# Reading a Nanobody Interface, One Variant at a Time

The binder covers a patch made of strands and neighbouring loops on a YhcH/YjgK/YiaL family protein from unclassified Bdellovibrionales. The patch is mixed: several basic side chains, an acidic one, polar serines and asparagines, and a few greasy residues. The binder is a nanobody, a single antibody domain that reaches its target mainly through three loops, CDR1 to CDR3.

Target sequence: MIYDLQKNWSVYFDSPLWKEIGRFVSSLSADVEEGEHEIGRSGVIGRVSSNQTRSRSGAKPEAHNQFIDIQIVLTGEEIILCQPREFCRTSDPYVSERDVEFFYPDAGIPGVELRLVPGAFAIFYPQDAHTPLLMPRNQAELVKKIVIKVPVGAAI

Starting nanobody: QVQLVESGGGLVQAGGSLRLSCAASGFTVSSNDMHWYRQAPGKEREWVAAIYSNDDDTHYADSVKGRFTISRDNAKNTVYLQMNSLKPEDTAVYYCNVNIYGGRGLLIQYWGQGTQVTVSS

In silico complex, binder last:
């Protein structure tokens, strides 16, 4: 799991693929069109959408096997909880068609709370269980965000 | 195939009541967070209410708290919005919404066609 400011992208990433993603990220603005965006010629896809934040109560952690998540807020804010996947108990078995597994929420599992704001980024690897779209201020608010999916096998 | 079909809209006098329905297919309403939104003429779409998948916890916009109630019937795979003490300001097209993971683990937003609610003074 990585959480940092977008201006620090090159601290983590040096390969041609990740540099191409970094250039795309630096070009994003709050008025980017919603829907799917193909990033360069790499086959990496990002989806821009607006979502209402939800309460933490009962929100299920999720994890992915085939893709690495890059999550970036364009307007608004969200909380994302992140816990080691190994510590989580599966509630919904992995479905390869959707590349997702869900886990029981458990506040007793150690982890981190990430506050995603414009200018920051987070990266979740397959070992990172994460619970996105949580309310920062106990009030449902609209968040515009992009989720970029990087194939695990294409990370060279 | 995910589909959402709203119904139950109509013309009602201020102070009246309506019950909206959102019939869902292609997914299970009990396993997903369900939302109602509305859009008045010349305004942006605004969030109204949610019912969460895991504990039937509900949350409302301040403008409708105490007047509107979201609920679901899992046997009918249907979500409801009970609207009481309606005001002219509640006049809008009401939309049902769900967000579901599609391919590549991307969350996809689905909307119904909407149902018109008109509150006369």
């Amino acid at each position: 799991m990585i959480y940092d400011l977008q201006k620090n992208w090159s601290v983590y990433f040096d390969s041609p693929l990740w540099k191409e993603i970094g250039r795309f990220v630096s070009s994003l603005s709050a008025d980017v069109e919603e829907g799917e965006h193909e990033i360069g010629r790499s086959g990496v896809i990002g989806r821009v959408s607006s979502n209402q934040t939800r309460s933490r109560s009962g929100a299920k952690p999720e994890a992915h096997n085939q893709f690495i998540d890059i999550q970036i807020v364009l307007t608004g804010e969200e909380i994302i909880l992140c816990q080691p996947r190994e510590f989580c108990r599966t509630s919904d078995p992995y479905v390869s068609e959707r590349d997702v597994e869900f886990f029981y929420p458990d506040a007793g599992i150690p982890g981190v709370e990430l506050r995603l704001v414009p200018g920051a980024f987070a990266i979740f690897y397959p070992q990172d269980a994460h619970t996105p779209l949580l309310m920062p201020r106990n009030q449902a608010e609209l968040v515009k965000k992009i989720v970029i999916k990087v194939p695990v096998g294409a990370a060279i | 195939q995910v589909q959402l079909v709203e119904s139950g809209g109509g013309l009602v006098q201020a102070g009246g009541s309506l019950r909206l329905s959102c019939a869902a297919s292609g997914f299970t309403v009990s396993s997903n967070d369900m939302h109602w939104y509305r859009q008045a003429p010349g305004k942006e779409r605004e969030w109204v209410a949610a019912i969460y998948s895991n504990d039937d916890d509900t949350h409302y916009a301040d403008s409708v708290k105490g007047r509107f109630t979201i609920s679901r019937d899992n046997a009918k795979n249907t979500v409801y919005l009970q609207m009481n003490s309606l005001k002219p300001e509640d006049t809008a097209v009401y939309y049902c919404n769900v967000n579901i993971y599609g391919g590549r683990g991307l969350l996809i937003q689905y909307w119904g066609q909407g149902t018109q609610v008109t509150v006369s003074s």

Residues are numbered sequentially along each chain shown. On the target, Ile45, Arg47, Asn51, Phe67 and Lys149 lie in strands, while Arg54, Ser57, Glu62, Arg98 and Phe102 lie in loops. Structures and outcomes here are both computed by a structure prediction model; no assay has measured binding. Each variant is compared with the parent sequence, the best design so far.

## 1. Asp55Leu with Gly105Asn

Problem: In CDR2, the binder's Asp55 hydrogen-bonds to target Ser57. In CDR3, Gly105 makes backbone hydrogen bonds to Arg98 and Lys149. What follows from a greasy residue at 55 and a larger, polar one at 105?

Solution: The pair is predicted to be strongly deleterious. The model gives no dependable pose, so new contacts cannot be read. Leucine cannot replace the aspartate's hydrogen bond, which may contribute, but the two edits are not separated.

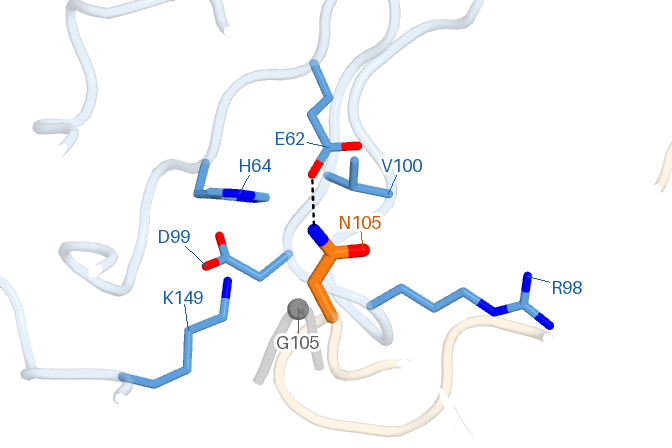
Gly105Asn near target residues Arg98, Asp99 and Lys149, with the old side chain gray, the new one orange and the target's residues blue. The close-ups each come from a single predicted structure, whose polar contacts are dashed; the text follows the consensus of the predictions, so the two can differ.

## 2. Asp33Asn with Tyr52Asp

Problem: The binder's Asp33, in CDR1, forms a salt bridge with target Arg54, and Tyr52, in CDR2, packs against the same arginine. Does it matter which position carries the negative charge?

Solution: This variant is predicted to bind far worse, again without a trustworthy pose. Asn33 has no charge to offer Arg54, a plausible part of the loss. Asp52 does bring one, but the prediction cannot show whether it reaches the arginine.

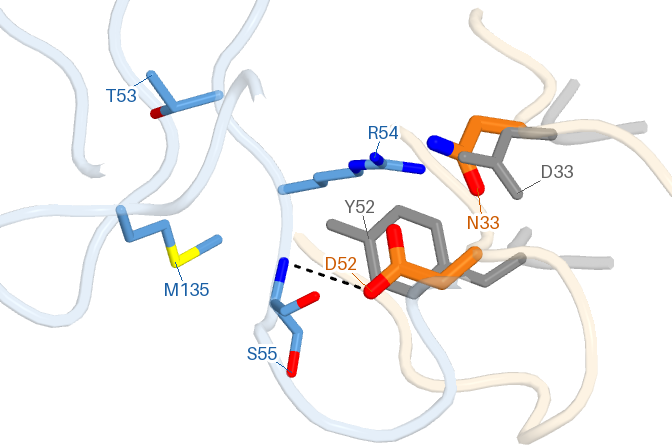
Asp33Asn and Tyr52Asp near target residues Arg54, Ser55 and Met135.

## 3. Ile100Thr with Leu107Met

Problem: Both positions are in CDR3. Ile100 only grazes target Arg98, and Leu107 gives a backbone hydrogen bond to Arg47. How sensitive are these two places?

Solution: The edits are predicted to be neutral, and the parent sequence stays. Thr100 has no steady contact. Met107 loses the bond to Arg47 but packs against Leu133, while the binder's Arg104 gains a backbone hydrogen bond to Lys149. These gains may offset the loss.

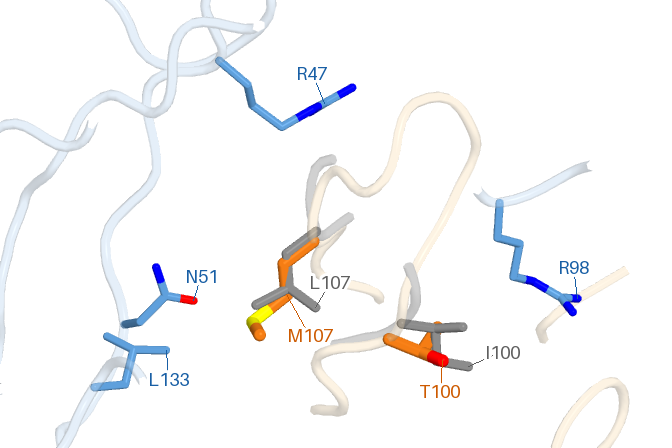
Ile100Thr and Leu107Met near target residues Arg47, Arg98 and Leu133.

## 4. Tyr52Ala with Gly105Asn

Problem: Asn105 returns, now beside a trimmed residue 52. Tyr52 packs on target Arg54, and Gly105 holds its backbone bonds to Arg98 and Lys149. Can the interface do without the tyrosine ring?

Solution: Predicted affinity decreases sharply, and no reliable pose emerges. Alanine is too small to replace the ring's packing, which may matter. Asn105 is present in both variants that pair it with a CDR2 edit, so neither isolates it.

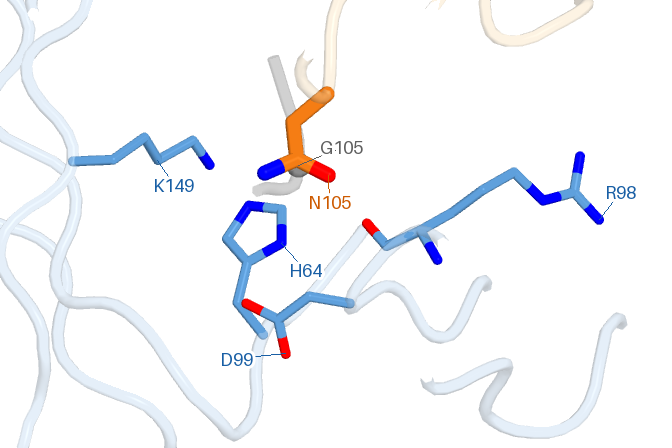
Gly105Asn near target residues His64, Arg98 and Lys149.

## 5. Ile100Pro with Arg104Asn

Problem: Ile100 makes only slight contact with target Arg98, whereas Arg104, also in CDR3, packs on Ile45 and Phe67. Can a shorter polar side chain stand in for the arginine?

Solution: The change is predicted to be severely damaging. The binder shifts on the target. Asn104 keeps only a backbone hydrogen bond to Lys149, and Pro100 has no steady contact. Leu107 now packs on Lys145, but Asn54 loses its packing on Gly58 and Tyr101 its contacts with Glu62. Asparagine's shorter reach is a likely factor.

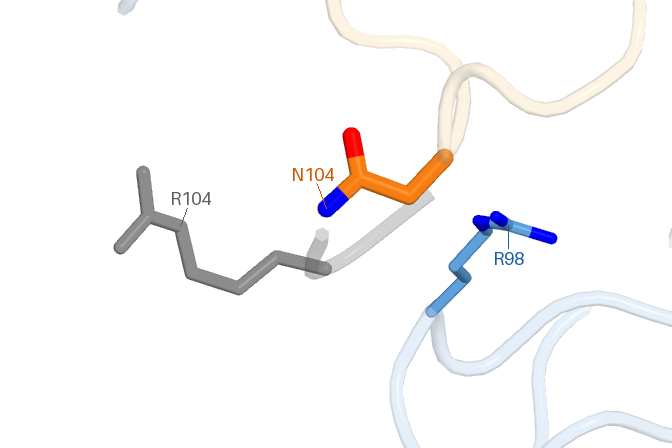
Arg104Asn near target residue Arg98, with the old binder laid onto the new pose.

## 6. Asn99Thr with Leu107Tyr and Ile108Glu

Problem: Three CDR3 residues change. Asn99 hydrogen-bonds to target Asn51, Leu107 makes its backbone bond to Arg47, and Ile108 packs on Arg47. Do new polar contacts improve the loop?

Solution: This variant is predicted to bind worse. Tyr107 does hydrogen-bond to Glu62, Glu108 forms a salt bridge with Arg47, and Tyr52 packs on Ser55. Yet Thr99 only grazes Asn51, Tyr101 loses Glu62, and Asn54 loses a hydrogen bond to Gly58. The new contacts may not repay these losses.

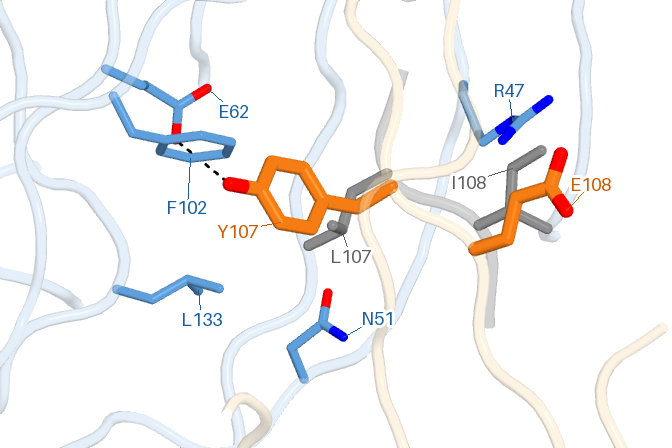
Leu107Tyr and Ile108Glu near target residues Arg47, Glu62 and Leu133.

## 7. Tyr52Arg with Asn54Arg and Leu106Lys

Problem: Tyr52 packs on target Arg54. Asn54 hydrogen-bonds to Arg54, Ser57 and Gly58, and Leu106, in CDR3, packs on Arg47 and Lys149. How does this patch receive three added positive charges?

Solution: The set is predicted to be highly deleterious, with no dependable pose. Like charges repel, and all three edits fall where the parent sequence touches basic target residues, so repulsion is a reasonable inference.

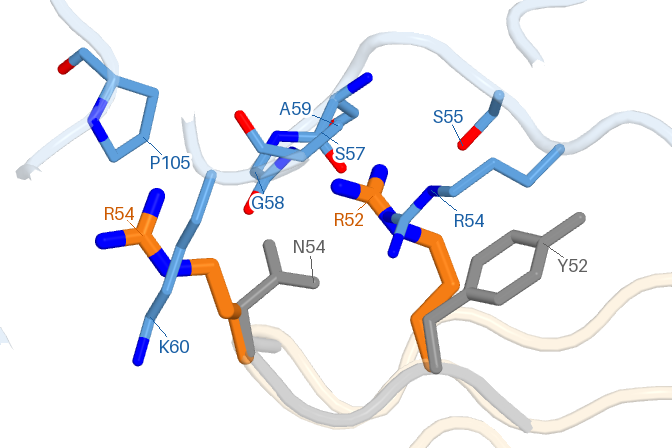
Tyr52Arg and Asn54Arg near target residues Arg54, Ser57 and Gly58, with the variant laid onto the earlier design's pose.

## 8. Asp33Thr with Tyr52Ile and Tyr101Gly

Problem: Asp33 and Tyr52 both engage target Arg54. Tyr101, in CDR3, hydrogen-bonds to Glu62 and packs on Glu62, Val100 and Phe102. What remains when all three side chains are replaced?

Solution: Predicted affinity falls heavily, and the pose is not reliable enough to interpret. Threonine lacks the charge that pairs with Arg54, and glycine has no side chain to pack, so contact may be lost at both ends of the site.

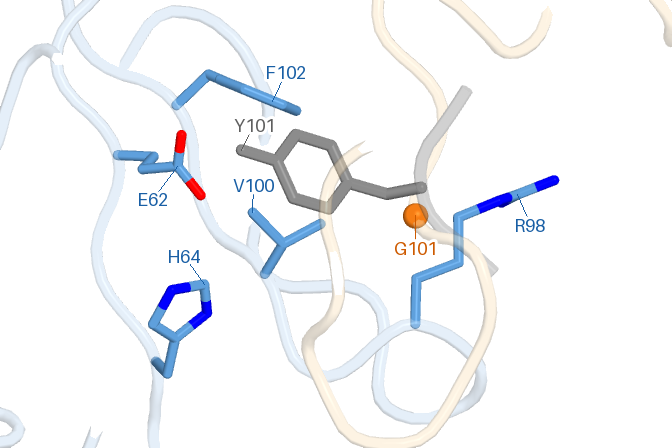
Tyr101Gly near target residues Glu62, Val100 and Phe102.

## 9. Tyr52Leu with Asn54Lys and Leu106Gly

Problem: The same three positions as in variant 7 change, this time to a greasy residue, a basic one and a glycine. The old contacts are again with target Arg54, Ser57 and Gly58, and with Arg47 and Lys149. Does a different mix fit?

Solution: It is predicted to be far worse than the parent sequence, with no pose to trust. Gly106 gives up leucine's packing surface and Lys54 puts a positive charge near Arg54; either could contribute.

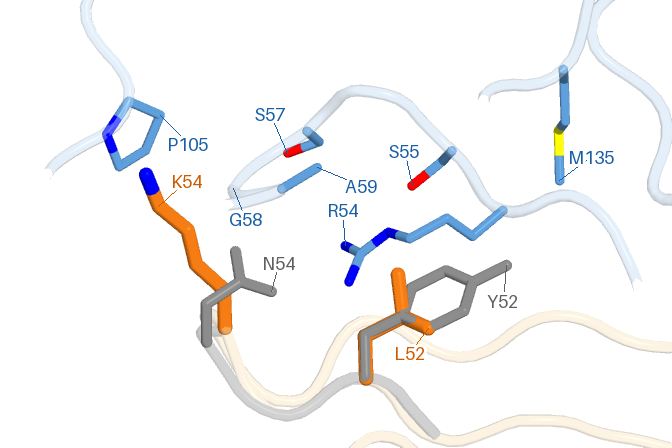
Tyr52Leu and Asn54Lys near target residues Arg54, Ser57 and Met135.

## 10. Asn54Gly with Tyr101Pro

Problem: Asn54 hydrogen-bonds to target Arg54, Ser57 and Gly58. Tyr101 hydrogen-bonds to Glu62 and packs on Glu62, Val100 and Phe102. Are these contacts worth their place?

Solution: The pair is predicted to be beneficial, and both edits carry forward into a new parent sequence. Gly54 only grazes Gly58, and Pro101 packs on Phe102. Asp33 adds packing on Arg54, while Tyr52 gains a hydrogen bond to Thr53 and packing on Ser55. Gly105 loses its bond to Lys149, and Ile108 its packing on Arg47. The contact changes alone do not explain the gain, nor show which edit supplies it.

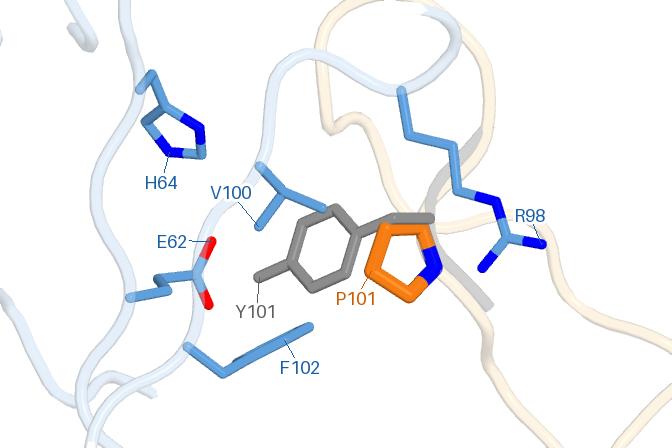
Tyr101Pro near target residues Glu62, Val100 and Phe102.

## 11. His35Asn with Gly105Tyr and Leu106Glu

Problem: In this parent sequence, His35 of CDR1 slightly touches target Gln52, Gly105 pairs by backbone with Arg98, and Leu106 packs on Arg47, Val147 and Lys149. Can a bulky 105 and an acidic 106 serve instead?

Solution: The variant is predicted to be strongly damaging. Tyr105 packs on Ile45, Arg47 and Lys149, but its backbone bond to Arg98 is gone. Glu106 hardly meets Arg47, and Asn35 has no steady contact. Arg104 and Leu107 lose contacts too. Swapping greasy Leu106 for a charged residue probably costs packing.

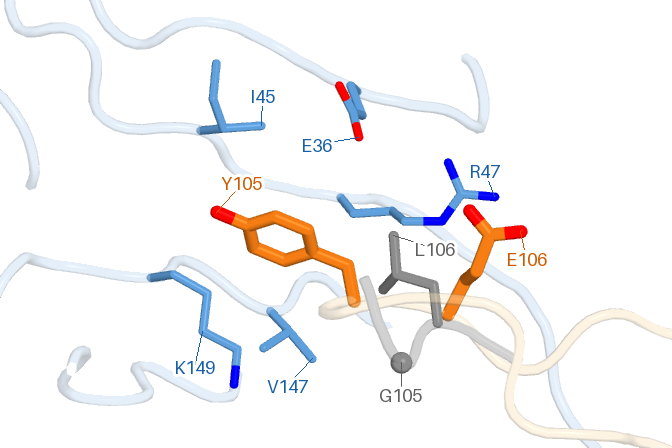
Gly105Tyr and Leu106Glu near target residues Ile45, Arg47 and Lys149, with the old binder laid onto the new pose.

## 12. Asp55His with Asp57His and Leu106Trp

Problem: Asp55 hydrogen-bonds to and packs on target Ser57, and Asp57, also in CDR2, hydrogen-bonds to Ser55. Leu106 packs on Arg47, Val147 and Lys149. Does a larger aromatic residue at 106 help?

Solution: This variant is predicted to bind worse. Trp106 keeps the old packing and adds Ile45 and a hydrogen bond to Val147. His55 and His57 pack on Ser57, but both aspartate hydrogen bonds disappear, as do contacts from Tyr52, Arg104 and Leu107. More contact at 106 evidently does not settle the outcome; the lost hydrogen bonds may weigh more.

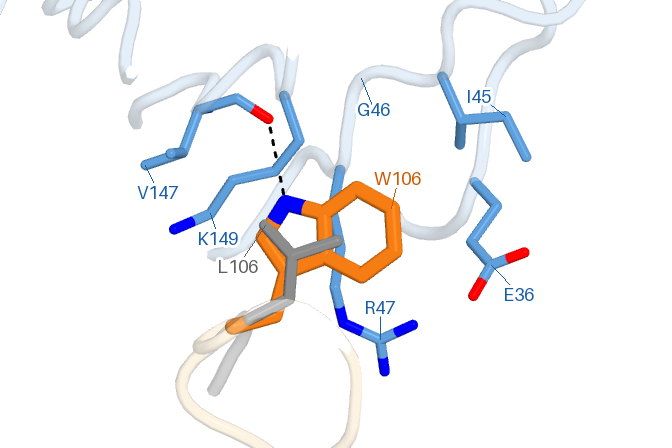
Leu106Trp near target residues Ile45, Arg47, Val147 and Lys149.

## 13. Pro101Asn with Arg104Glu

Problem: Pro101 packs on target Phe102. Arg104 packs on Ile45, Phe67 and Lys149 and gives a backbone hydrogen bond to Lys149. What does reversing the charge at 104 do?

Solution: Predicted affinity drops by a large margin. Asn101 still packs on Phe102 and gains a hydrogen bond to Glu62. Glu104 stays on Lys149 and bonds to Arg98 by backbone, but loses Ile45 and Phe67. Elsewhere, Asp33, Gly105 and Leu106 each lose a contact, though Leu107 gains Leu133. As with Asn104, the shorter side chain may not reach as far as arginine.

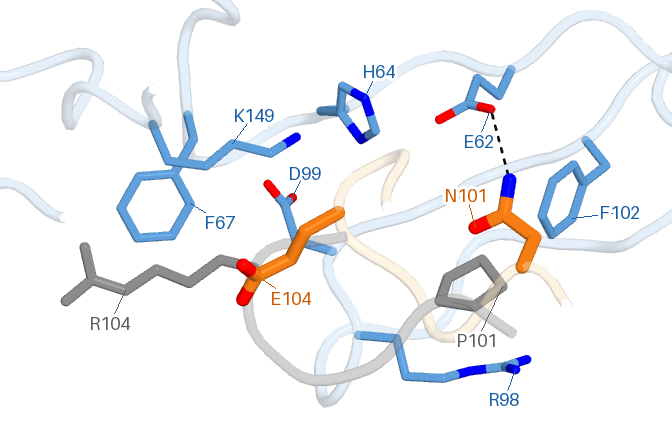
Pro101Asn and Arg104Glu near target residues Glu62, Phe67, Phe102 and Lys149.

## 14. Asp33Glu with Pro101Asp

Problem: Asp33 packs on target Arg54 and forms a salt bridge with it, and Pro101 packs on Phe102. One edit keeps its charge and lengthens the side chain; the other adds a charge. Are both accommodated?

Solution: The pair is predicted to be very deleterious, and no credible pose results. Asp101 would sit near the target's acidic Glu62, so repulsion is possible. The effect of Glu33 cannot be separated.

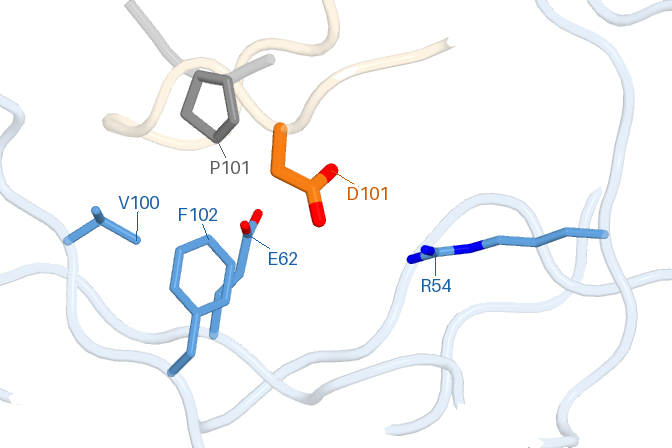
Pro101Asp near target residues Glu62, Val100 and Phe102.

## 15. Ser53Asn with His59Gly and Gly102Asp

Problem: In CDR2, Ser53 hydrogen-bonds to target Arg54 and His59 packs on Met135. In CDR3, Gly102 just grazes Glu97 and Arg98. What happens when all three change?

Solution: The variant is predicted to bind much worse, without a usable pose. Gly59 has no side chain to pack on Met135, which may contribute, but the three effects stay entangled.

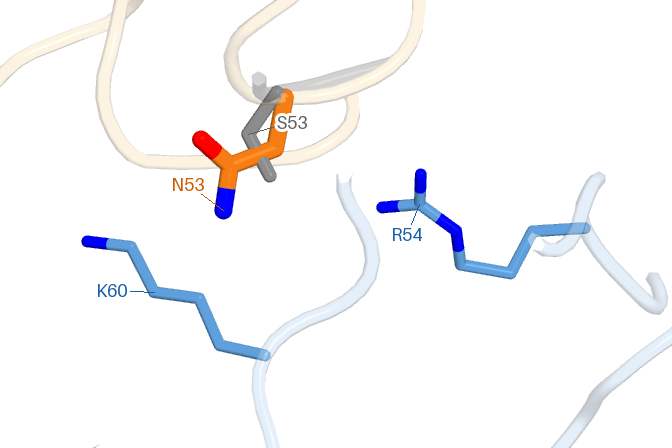
Ser53Asn near target residues Arg54 and Lys60, with the variant laid onto the earlier design's pose.

## 16. Tyr52Glu with Ser53Ala and Leu107Tyr

Problem: Tyr52 hydrogen-bonds to target Thr53 and packs on Arg54, Ser55 and Met135. Ser53 hydrogen-bonds to Arg54, and Leu107 gives its backbone bond to Arg47. Can an acid at 52 and an aromatic at 107 do more?

Solution: The set is predicted to be advantageous, and all three edits join the parent sequence. Glu52 forms a salt bridge with Arg54 and hydrogen-bonds to Ser55. Tyr107 keeps the bond to Arg47 and adds contact with Glu62, Leu106 gains a backbone bond to Arg47, and Ala53 merely brushes Arg54 and Gly58. Opposite charges at Glu52 and Arg54 are a likely help, though the edits are not tested singly.

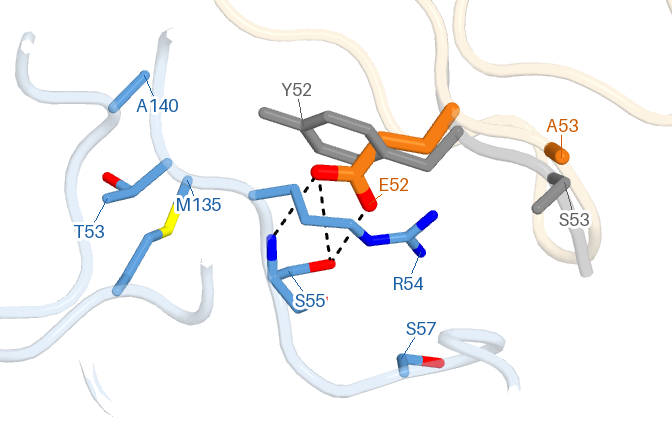
Tyr52Glu and Ser53Ala near target residues Arg54, Ser55 and Met135.

## 17. Tyr107His with Gln109Asn

Problem: Tyr107 bonds to target Arg47 by backbone and meets Glu62 with its side chain. Gln109, at the end of CDR3, hydrogen-bonds to Ser50 and Asn51. Do smaller polar relatives do the same work?

Solution: They are predicted to be tolerated, with no real change in affinity, so the parent sequence stands. His107 keeps Glu62 but loses Arg47, and Asn109 keeps both its partners. Gains by Gly105 and Ile108 accompany losses by Asn99, Arg104 and Leu106. The similar polarity of the new residues may explain the small effect.

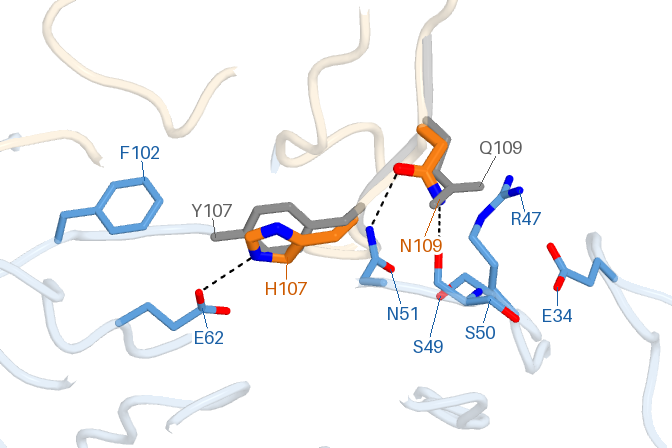
Tyr107His and Gln109Asn near target residues Arg47, Ser50, Asn51 and Glu62.

## 18. Asp55Thr with Asn99Tyr and Arg104Val

Problem: Asp55 hydrogen-bonds to target Ser57, and Asn99 to Asn51. Arg104 hydrogen-bonds to Gly43, packs on Ile45, Phe67 and Lys149, and bonds to Lys149 by backbone. Can a small greasy residue replace that arginine?

Solution: The variant is predicted to be profoundly damaging, and its pose cannot be trusted. Valine is much shorter than arginine and cannot offer its side-chain hydrogen bond, a probable share of the loss.

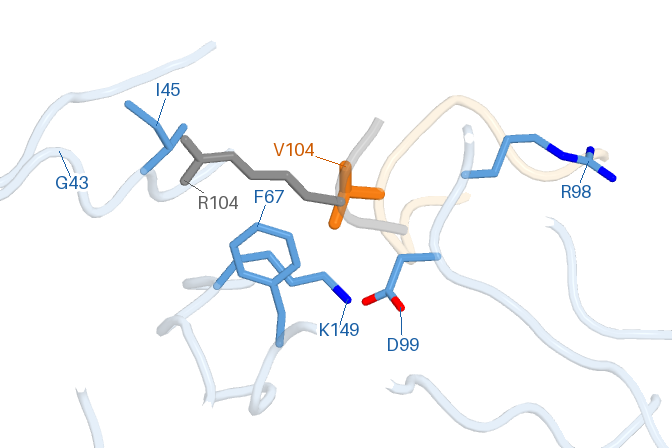
Arg104Val near target residues Gly43, Ile45, Phe67 and Lys149.

## The final design

The parent sequence left standing is the overall best, predicted to bind far better than the start. It carries Tyr52Glu, Ser53Ala, Asn54Gly, Tyr101Pro and Leu107Tyr.

Final nanobody: QVQLVESGGGLVQAGGSLRLSCAASGFTVSSNDMHWYRQAPGKEREWVAAIEAGDDDTHYADSVKGRFTISRDNAKNTVYLQMNSLKPEDTAVYYCNVNIPGGRGLYIQYWGQGTQVTVSS

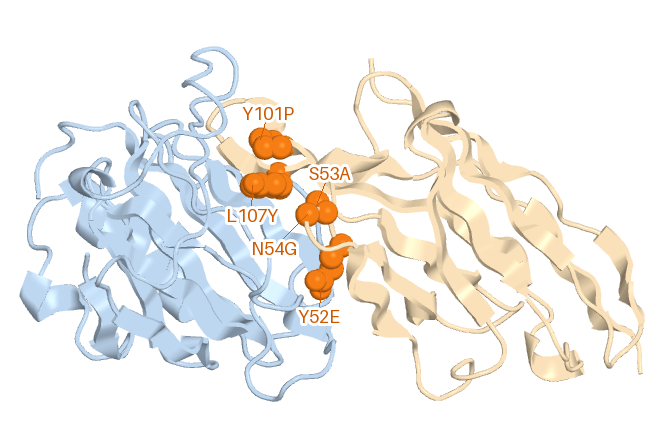
The whole final complex, with the target pale blue, the binder pale orange and the side chains that differ from the start as orange spheres.

## What this target wants from a binder

The predictions favor acidic side chains facing target Arg54: Asp33 with Glu52. Every variant that changes Asp33 does far worse, always alongside other edits. At 52, small, greasy, basic and shorter acidic replacements all appear in failing combinations. Glycine at 54 belongs to an improved pair; arginine and lysine there do not fare well.

In CDR3, the predictions favor keeping Arg104, whose long side chain spans Ile45, Phe67 and Lys149, and Gly105, which pairs by backbone with Arg98. Leucine suits 106, where basic, acidic, absent and larger side chains all accompany losses. Proline at 101 is the best seen, while glycine, asparagine and aspartate occur in poor variants. Asn99, and Asp55 in CDR2, are also best left as polar partners for Asn51 and Ser57.

There is more freedom at 107, where leucine and methionine score alike in one setting and tyrosine and histidine in another, and at 109, where glutamine and asparagine look interchangeable. What to avoid is added positive charge near Arg54, Arg47 and Lys149, and shortening Arg104. Because the edits always came in groups, these are leads for single-edit tests, not settled rules.